Engineer: The target is replication protein RepB from Bifidobacterium, possibly just one domain of it: MTIQTIRKKRPLPAKELAEAYGVSVRTIKYWNSQTREDWIDEQATLRESIRAYHDDDGHSWSQTAEHFNMTQGAVRQRAYRARKEREAEAKAARPE

The starting binder is a 118-residue nanobody, numbered sequentially rather than by an antibody scheme: QVQLQESGGGLVQAGGSLRLSCAGSGRTSSILIMAWFRQAPGKEREFVSSILLRKGIPVYRDSVKGRFTIARDNAANAVYLQMNSLKPEDTAVYYCAAGRSITDFPYWGQGTQVTVSS

Computed backbone of the complex, before any changes:
């Protein structure tokens, strides 16, 4: 199995990835966990940046879409999710 | 679109060192990981090393651990591969690749030749 043949169909088992990359299974599991964490953090950061660019800085959805190189639907969806995340964080922080 | 340009290849004697560079341009903000692959004549392309750009976490093929070091320069949109204690078996075309996961490298450079003479 080559790197080119393991592309994108569905997740391959860690053992197959380890063989393809010439690393240990432990290394693959660590690498996957770190890439997943990075992706999650980046998506949350991106959502908040999109929200701030529109909500706080006063740019239109059209300007926001162009700035982030996304469709207007995509930036609106991400901004809404960021607003909900901020609301959830604020609610969870209240002592009740 | 992301454009990748490798440099730093050349001819070196066994035991010597080379430093490869890969500069990215274009829409690099969507890239989470950069990597080096290599391909010797008649062989399949193989993974050498990678780095997660946000945290600087490196991964190495076992056969190059301790000899090769990958580093990033996010301000320059670049990654480097320091190759020490080079062996004739390291002779290959080295390719820079970029993407968003360990199984998703859509962007590739043209490659740079590394030749290690015995």
């Amino acid at each position: 199995m080559t790197i080119q043949t393991i592309r994108k169909k569905r997740p391959l088992p860690a053992k197959e990835l380890a063989e393809a990359y010439g690393v240990s299974v432990r290394t693959i599991k660590y690498w996957n966990s770190q890439t997943r964490e990075d992706w999650i953090d980046e998506q949350a950061t991106l959502r908040e940046s999109i929200r701030a660019y529109h909500d706080d800085d006063g740019h239109s959805w059209s300007q926001t879409a162009e700035h982030f190189n996304m469709t207007q639907g995509a930036v609106r969806q991400r901004a809404y999710r960021a607003r909900k995340e901020r609301e959830a964080e604020a609610k969870a922080a209240r002592p009740e | 679109q992301v454009q990748l340009q490798e440099s730093g290849g050349g001819l070196v004697q066994a035991g010597g060192s080379l430093r490869l560079s890969c500069a990215g341009s274009g829409r690099t903000s969507s890239i989470l990981i950069m990597a080096w692959f290599r391909q010797a004549p008649g062989k399949e392309r193989e993974f050498v090393s990678s780095i997660l750009l946000r945290k600087g976490i490196p991964v190495y093929r076992d056969s190059v651990k301790g000899r090769f070091t990958i580093a990033r320069d996010n301000a320059a949109n670049a990654v480097y591969l320091q190759m020490n204690s080079l062996k004739p078996e390291d002779t290959a075309v080295y390719y820079c690749a970029a993407g968003r996961s360990i199984t998703d490298f859509p962007y590739w450079g043209q490659g740079t030749q590394v030749t290690v003479s015995s």

How does it sit?

Analyst: All structures and binding outcomes here are predictions, with no measured affinities behind them. The site is largely helical. Binder I33, F47, S50, V59 and I102 gather around target W31, while CDR2 also runs along target Y30 to D38. Framework R61 and D62 hydrogen-bond to the backbone of target Y21 and G22, and binder F37, E44 and T103 reach the target's N-terminal stretch.

Engineer: L32 in CDR1 rests against target W39 and E42. Is the predicted effect of L32D on affinity positive, negative, or null?

Analyst: Negative. The variant has no reliably placed complex. Aspartate probably suits this spot poorly because it removes a nonpolar partner for the tryptophan and puts negative charge near a glutamate.

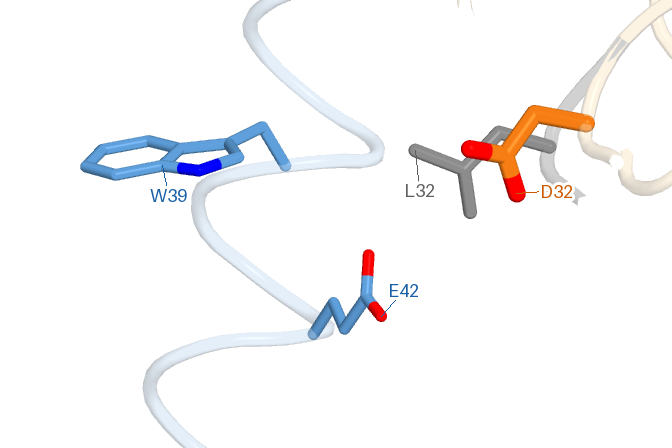
L32D beside target W39 and E42, with the old side chain gray, the new one orange and target residues blue. The close-ups each come from a single predicted structure, whose polar contacts are dashed; the text counts only contacts that most of the models share.

Engineer: T103 in CDR3 touches target I6 and L17. Does T103Y bring stronger predicted binding than the incumbent, our best design so far?

Analyst: No, it roughly matches, so the incumbent stays. The tyrosine packs against target P11 and L17 and hydrogen-bonds to target N32. Binder R100 gains a salt bridge to target E42, but binder L32 loses W39 and E42. Gains and losses may cancel.

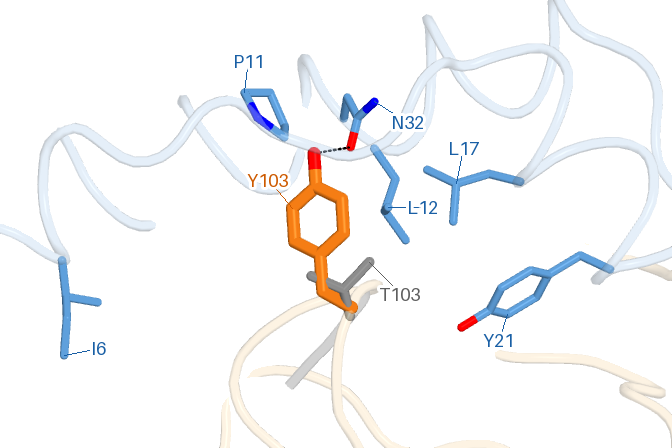
T103Y with target I6, P11, L17 and N32.

Engineer: F105, also in CDR3, only grazes target Y21. Describe the change in predicted affinity from F105I.

Analyst: It falls. Isoleucine just brushes target R7. Binder I102 picks up target Y21 but loses N32, and binder L52 loses target T35. The ring may help position its neighbors despite making little contact itself.

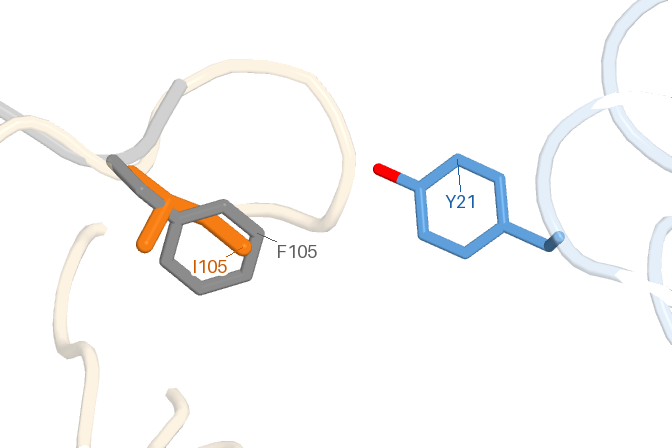
F105I with target Y21.

Engineer: K55 in CDR2 forms a salt bridge with target E37. Should I expect K55D to leave binding intact, or change it?

Analyst: Expect a change for the worse. No dependable binding arrangement emerges. A likely contributor is that aspartate trades attraction for repulsion near the acidic target residues E37, D38 and D41.

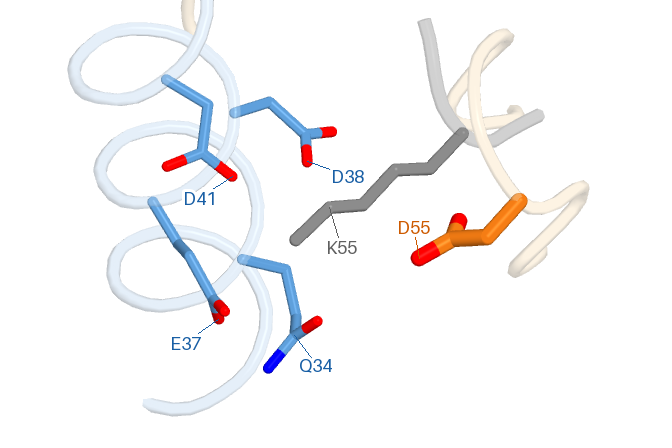
K55D with target Q34, E37, D38 and D41.

Engineer: Back to F105 and its faint contact with target Y21. Is the modelled effect of F105Y positive, negative, or null?

Analyst: Essentially null. Tyrosine lightly brushes target Y21 and W31. Set beside the isoleucine result, this suggests that an aromatic ring is useful here and the hydroxyl adds little.

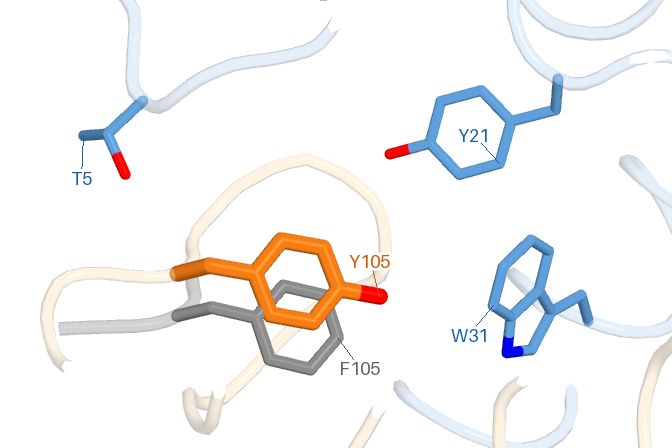
F105Y with target T5, Y21 and W31.

Engineer: Does K55N, a neutral replacement for the lysine paired with target E37, strengthen predicted binding?

Analyst: No, it weakens, and the nanobody's placement becomes uncertain. Asparagine carries no negative charge, so repulsion cannot explain both results at this position. It may simply offer nothing to make up for the salt bridge.

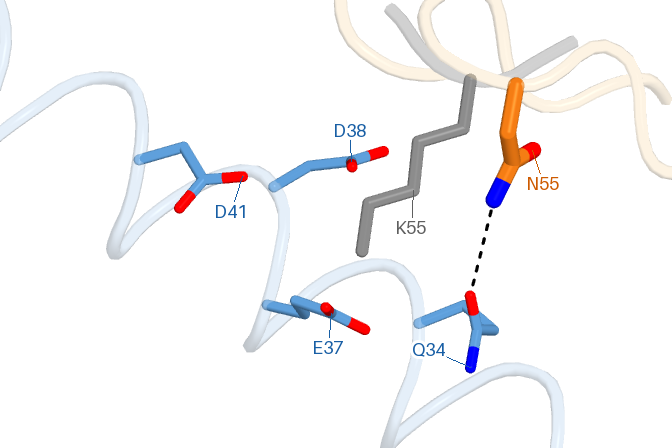
K55N with target Q34, E37, D38 and D41.

Engineer: R27 in CDR1 makes only glancing contact with target N69. What does R27T do to predicted affinity?

Analyst: It holds steady. Threonine has no lasting target contact, and binder L32 slips off target E42 at no evident cost. Position 27 appears peripheral.

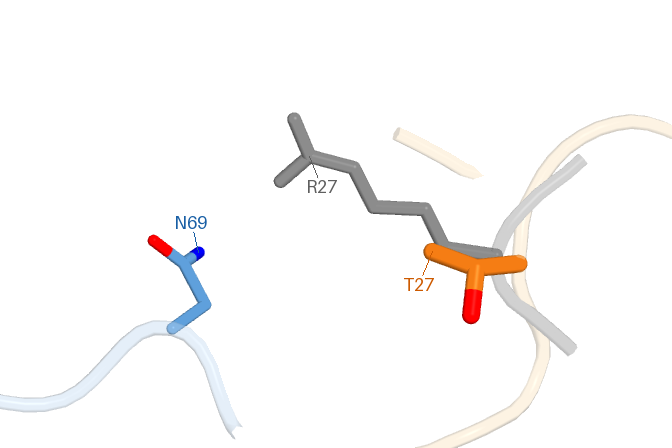
R27T with target N69.

Engineer: R54 in CDR2 lies against target D38. Should I expect R54W to preserve binding, or alter it?

Analyst: Alter it, for the worse: the prediction no longer settles on a convincing complex. Flexible, positive arginine plausibly suits target D38, D41 and E42 better than a bulky, uncharged ring does.

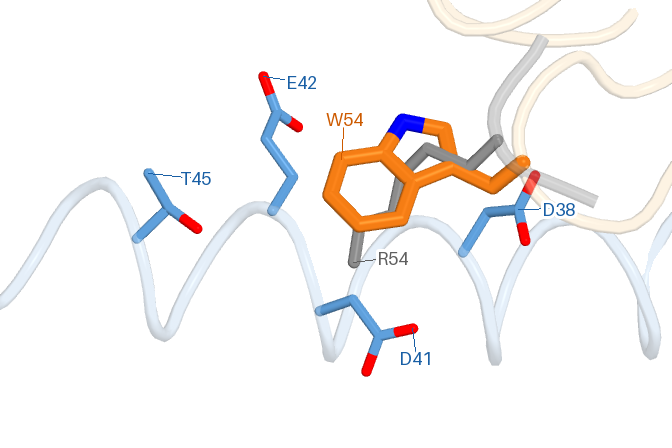
R54W with target D38, D41, E42 and T45.

Engineer: I33 in CDR1 packs against target W31. Is the predicted effect of I33Q positive, negative, or null?

Analyst: Positive, and this variant becomes the incumbent. Glutamine keeps the packing and adds a hydrogen bond to W31. Tryptophan has a polar ring NH as well as a nonpolar face, and glutamine can plausibly serve both.

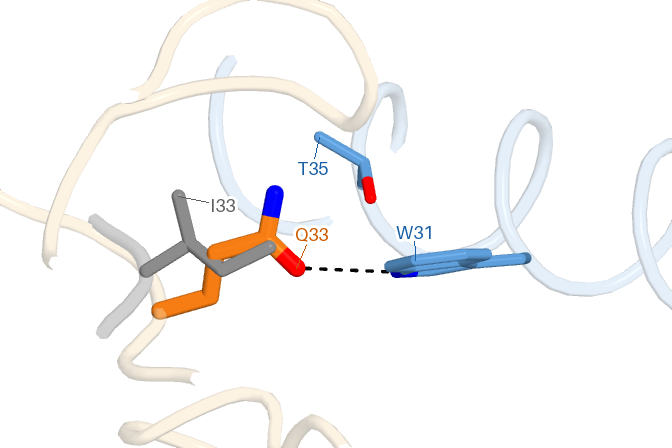
I33Q with target W31 and T35.

Engineer: I57 in CDR2 leans on target Y30 and Q34. Does I57S give stronger modelled binding than the new incumbent?

Analyst: No, about the same, so I57 remains. Serine gives up the packing and hydrogen-bonds to Q34. Binder R54 gains a hydrogen bond to target T45 and binder K55 meets target D38, while binder Q33 stops packing on target W31. It looks like an even trade.

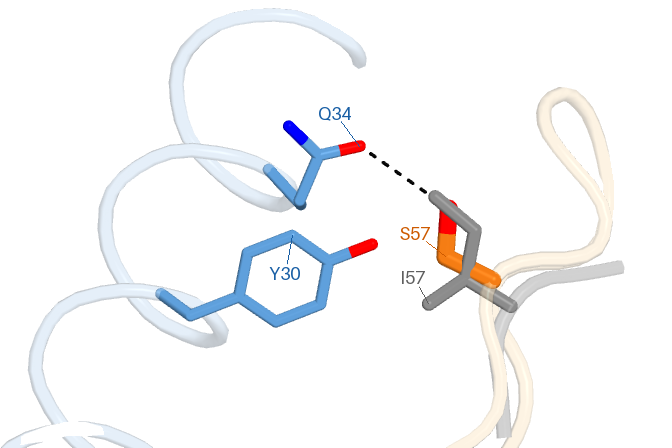
I57S with target Y30 and Q34.

Engineer: In the incumbent, R27 has no persistent contact with the target. Describe the change in predicted affinity from R27N.

Analyst: There is little or none. Asparagine finds no steady partner either. Like the threonine result, this suggests the position contributes little to the interface.

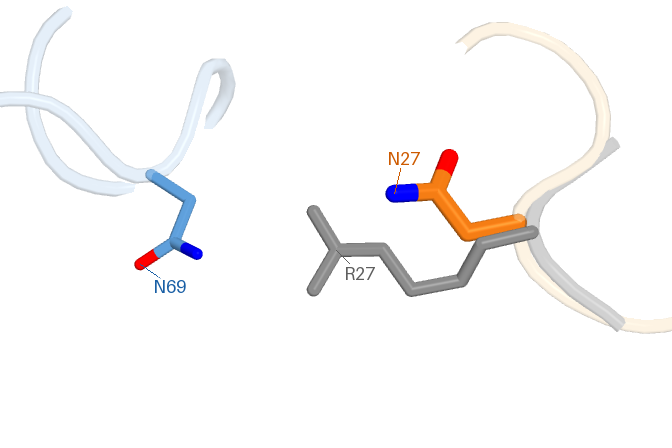
R27N with target N69.

Engineer: I102 in CDR3 packs against target I28, W31 and N32, and its backbone hydrogen-bonds to target Y21. Should I expect I102N to leave binding intact, or change it?

Analyst: Expect a change for the better. The incumbent is now I33Q+I102N. Asparagine keeps the backbone bond, packs against Y21 and W31, and hydrogen-bonds to N32. Contact with I28 goes, as does binder Q33's packing on W31. Giving the N32 amide a polar partner probably outweighs those losses.

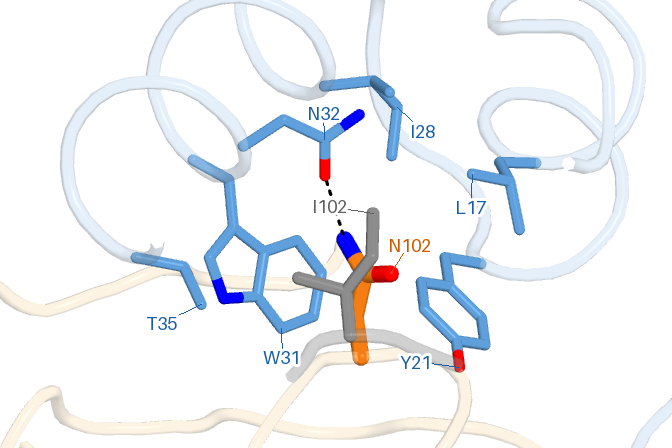
I102N with target Y21, I28, W31 and N32.

Engineer: L52 in CDR2 now rests on target Q34. Is the computed effect of L52N positive, negative, or null?

Analyst: Strongly negative, with no trustworthy docking left. Leucine and asparagine are similar in size, so the loss of nonpolar surface against the target helix is the likely cause, though an effect on the loop's shape is also possible.

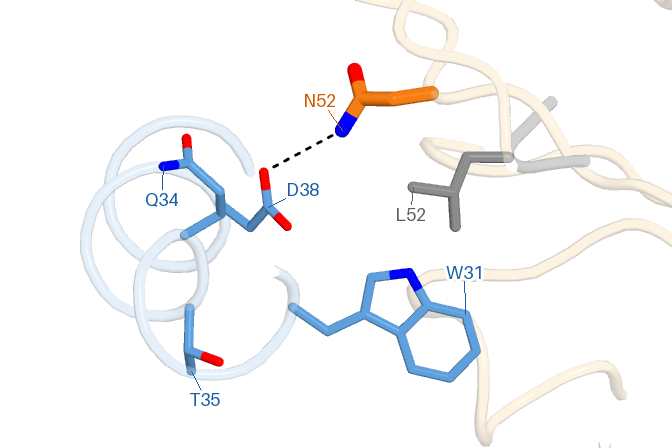
L52N with target W31, Q34, T35 and D38.

Engineer: T103 still touches target I6 and L17. Does T103L strengthen predicted binding?

Analyst: No, it weakens. Leucine keeps L17 but loses I6. Size alone is an unlikely cause, since the larger tyrosine is tolerated. Tyrosine also gives up I6, but finds other contacts, which leucine does not.

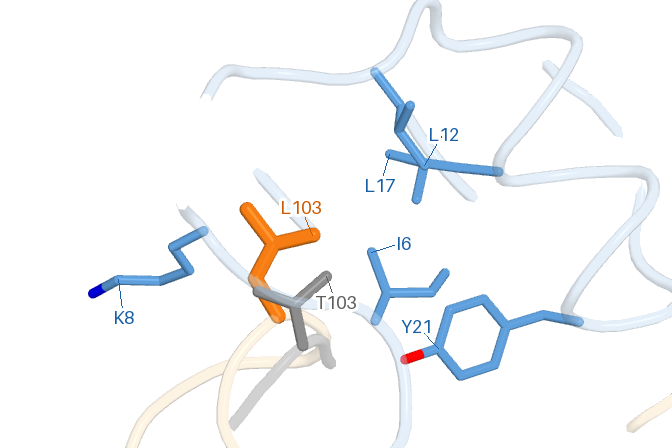
T103L with target I6, L17 and Y21.

Engineer: N102 packs against target Y21 and W31 and hydrogen-bonds to N32, with its backbone bonded to Y21. How does N102F change predicted affinity?

Analyst: It falls. Phenylalanine keeps the backbone bond and packs against Y21, W31 and N32, but cannot hydrogen-bond through its side chain. Asparagine outperforms both isoleucine and phenylalanine, which supports the idea that the bond to N32 matters.

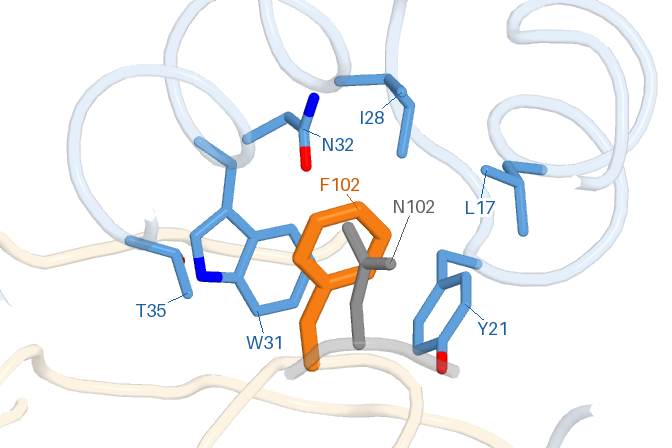
N102F with target Y21, W31 and N32.

Engineer: In the incumbent, R100 in CDR3 forms a salt bridge with target E42. Should I expect R100L to preserve binding, or alter it?

Analyst: Expect it to be preserved, without a gain, so R100 stays. Leucine packs against target W39, binder L52 gains target T35, and binder R54 takes over the salt bridge to E42. That handover may explain the tolerance.

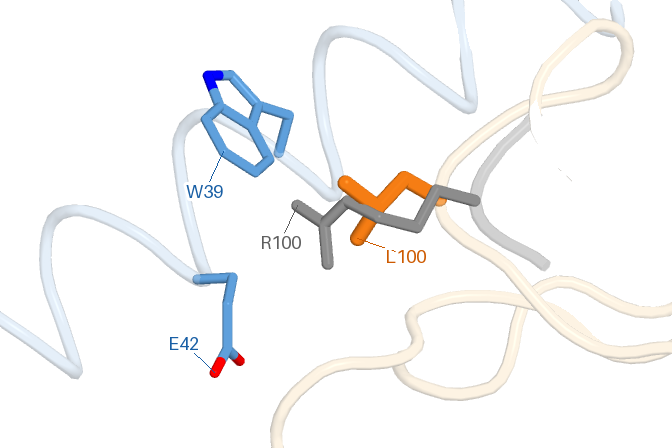
R100L with target W39 and E42.

Engineer: V59 in CDR2 touches target W31. Is the predicted effect of V59I positive, negative, or null?

Analyst: Positive, and V59I joins the incumbent. Isoleucine keeps W31 and also reaches target T27 and Y30. Its extra carbon probably fills space along the helix while keeping valine's branched, nonpolar character.

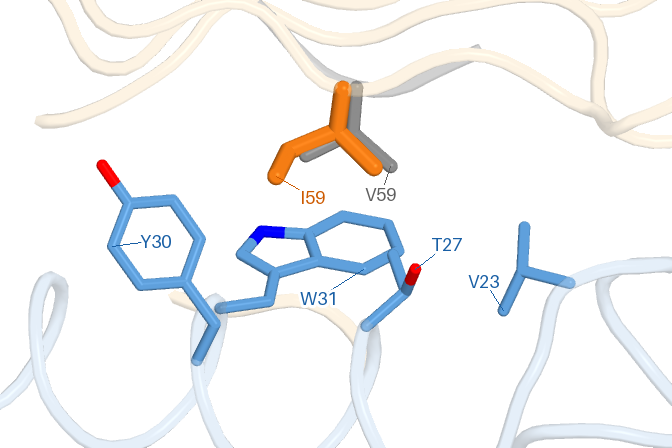
V59I with target T27, Y30 and W31.

Engineer: K55 now hydrogen-bonds to target Q34 as well as pairing with E37. Does K55S bring stronger predicted binding?

Analyst: No, it roughly matches the incumbent, which keeps K55. Serine hydrogen-bonds to target D38 through both side chain and backbone, and binder R54 adds a backbone bond to D38. These may replace the salt bridge, so positive charge is not essential in this setting. The aspartate and asparagine variants come from the starting design, which limits the comparison.

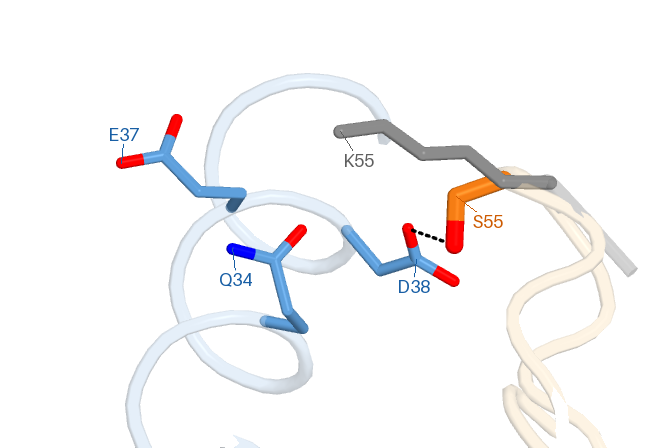
K55S with target Q34, E37 and D38.

Engineer: Which design is best overall?

Analyst: I33Q+I102N+V59I is predicted to bind far better than the start, though its modelled interface is only moderately certain. Its sequence is: QVQLQESGGGLVQAGGSLRLSCAGSGRTSSILQMAWFRQAPGKEREFVSSILLRKGIPIYRDSVKGRFTIARDNAANAVYLQMNSLKPEDTAVYYCAAGRSNTDFPYWGQGTQVTVSS

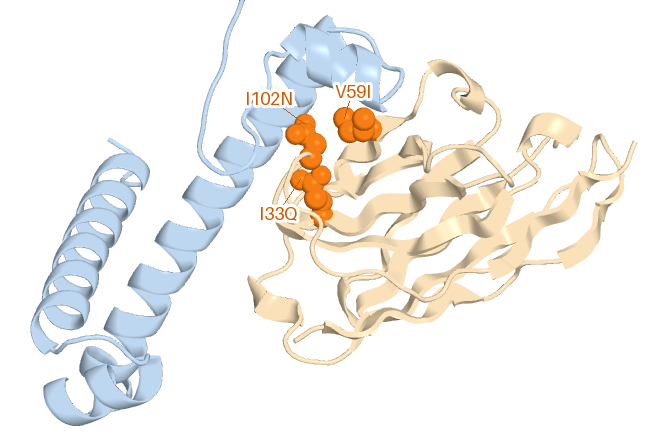
The final complex, with the target pale blue, the binder pale orange and side chains that differ from the start as orange spheres.

Engineer: What does this target want from a binder?

Analyst: The predictions favor a mix of close packing and well-placed amides around target W31. Binder Q33 hydrogen-bonds to target W31 and T35 in the final model, binder N102 bonds to target N32, and binder I59 covers target T27, Y30 and W31. Binder F47, S50, R61 and D62 keep their contacts around W31, Y21 and G22, though no variant tests them.

They also favor leucine at binder 32, against target W39, leucine at 52, against target Q34, and an aromatic ring at 105. Along the target's acidic stretch from E37 to E42, they favor arginine at binder 54 and either lysine or serine at 55. Binder 27, 57 and 100 tolerate the replacements tried, and 103 accepts tyrosine.

The changes predicted to weaken binding, and so to avoid, are aspartate at binder 32, aspartate or asparagine at 55, tryptophan at 54, phenylalanine at 102, leucine at 103, isoleucine at 105 and, above all, asparagine at 52.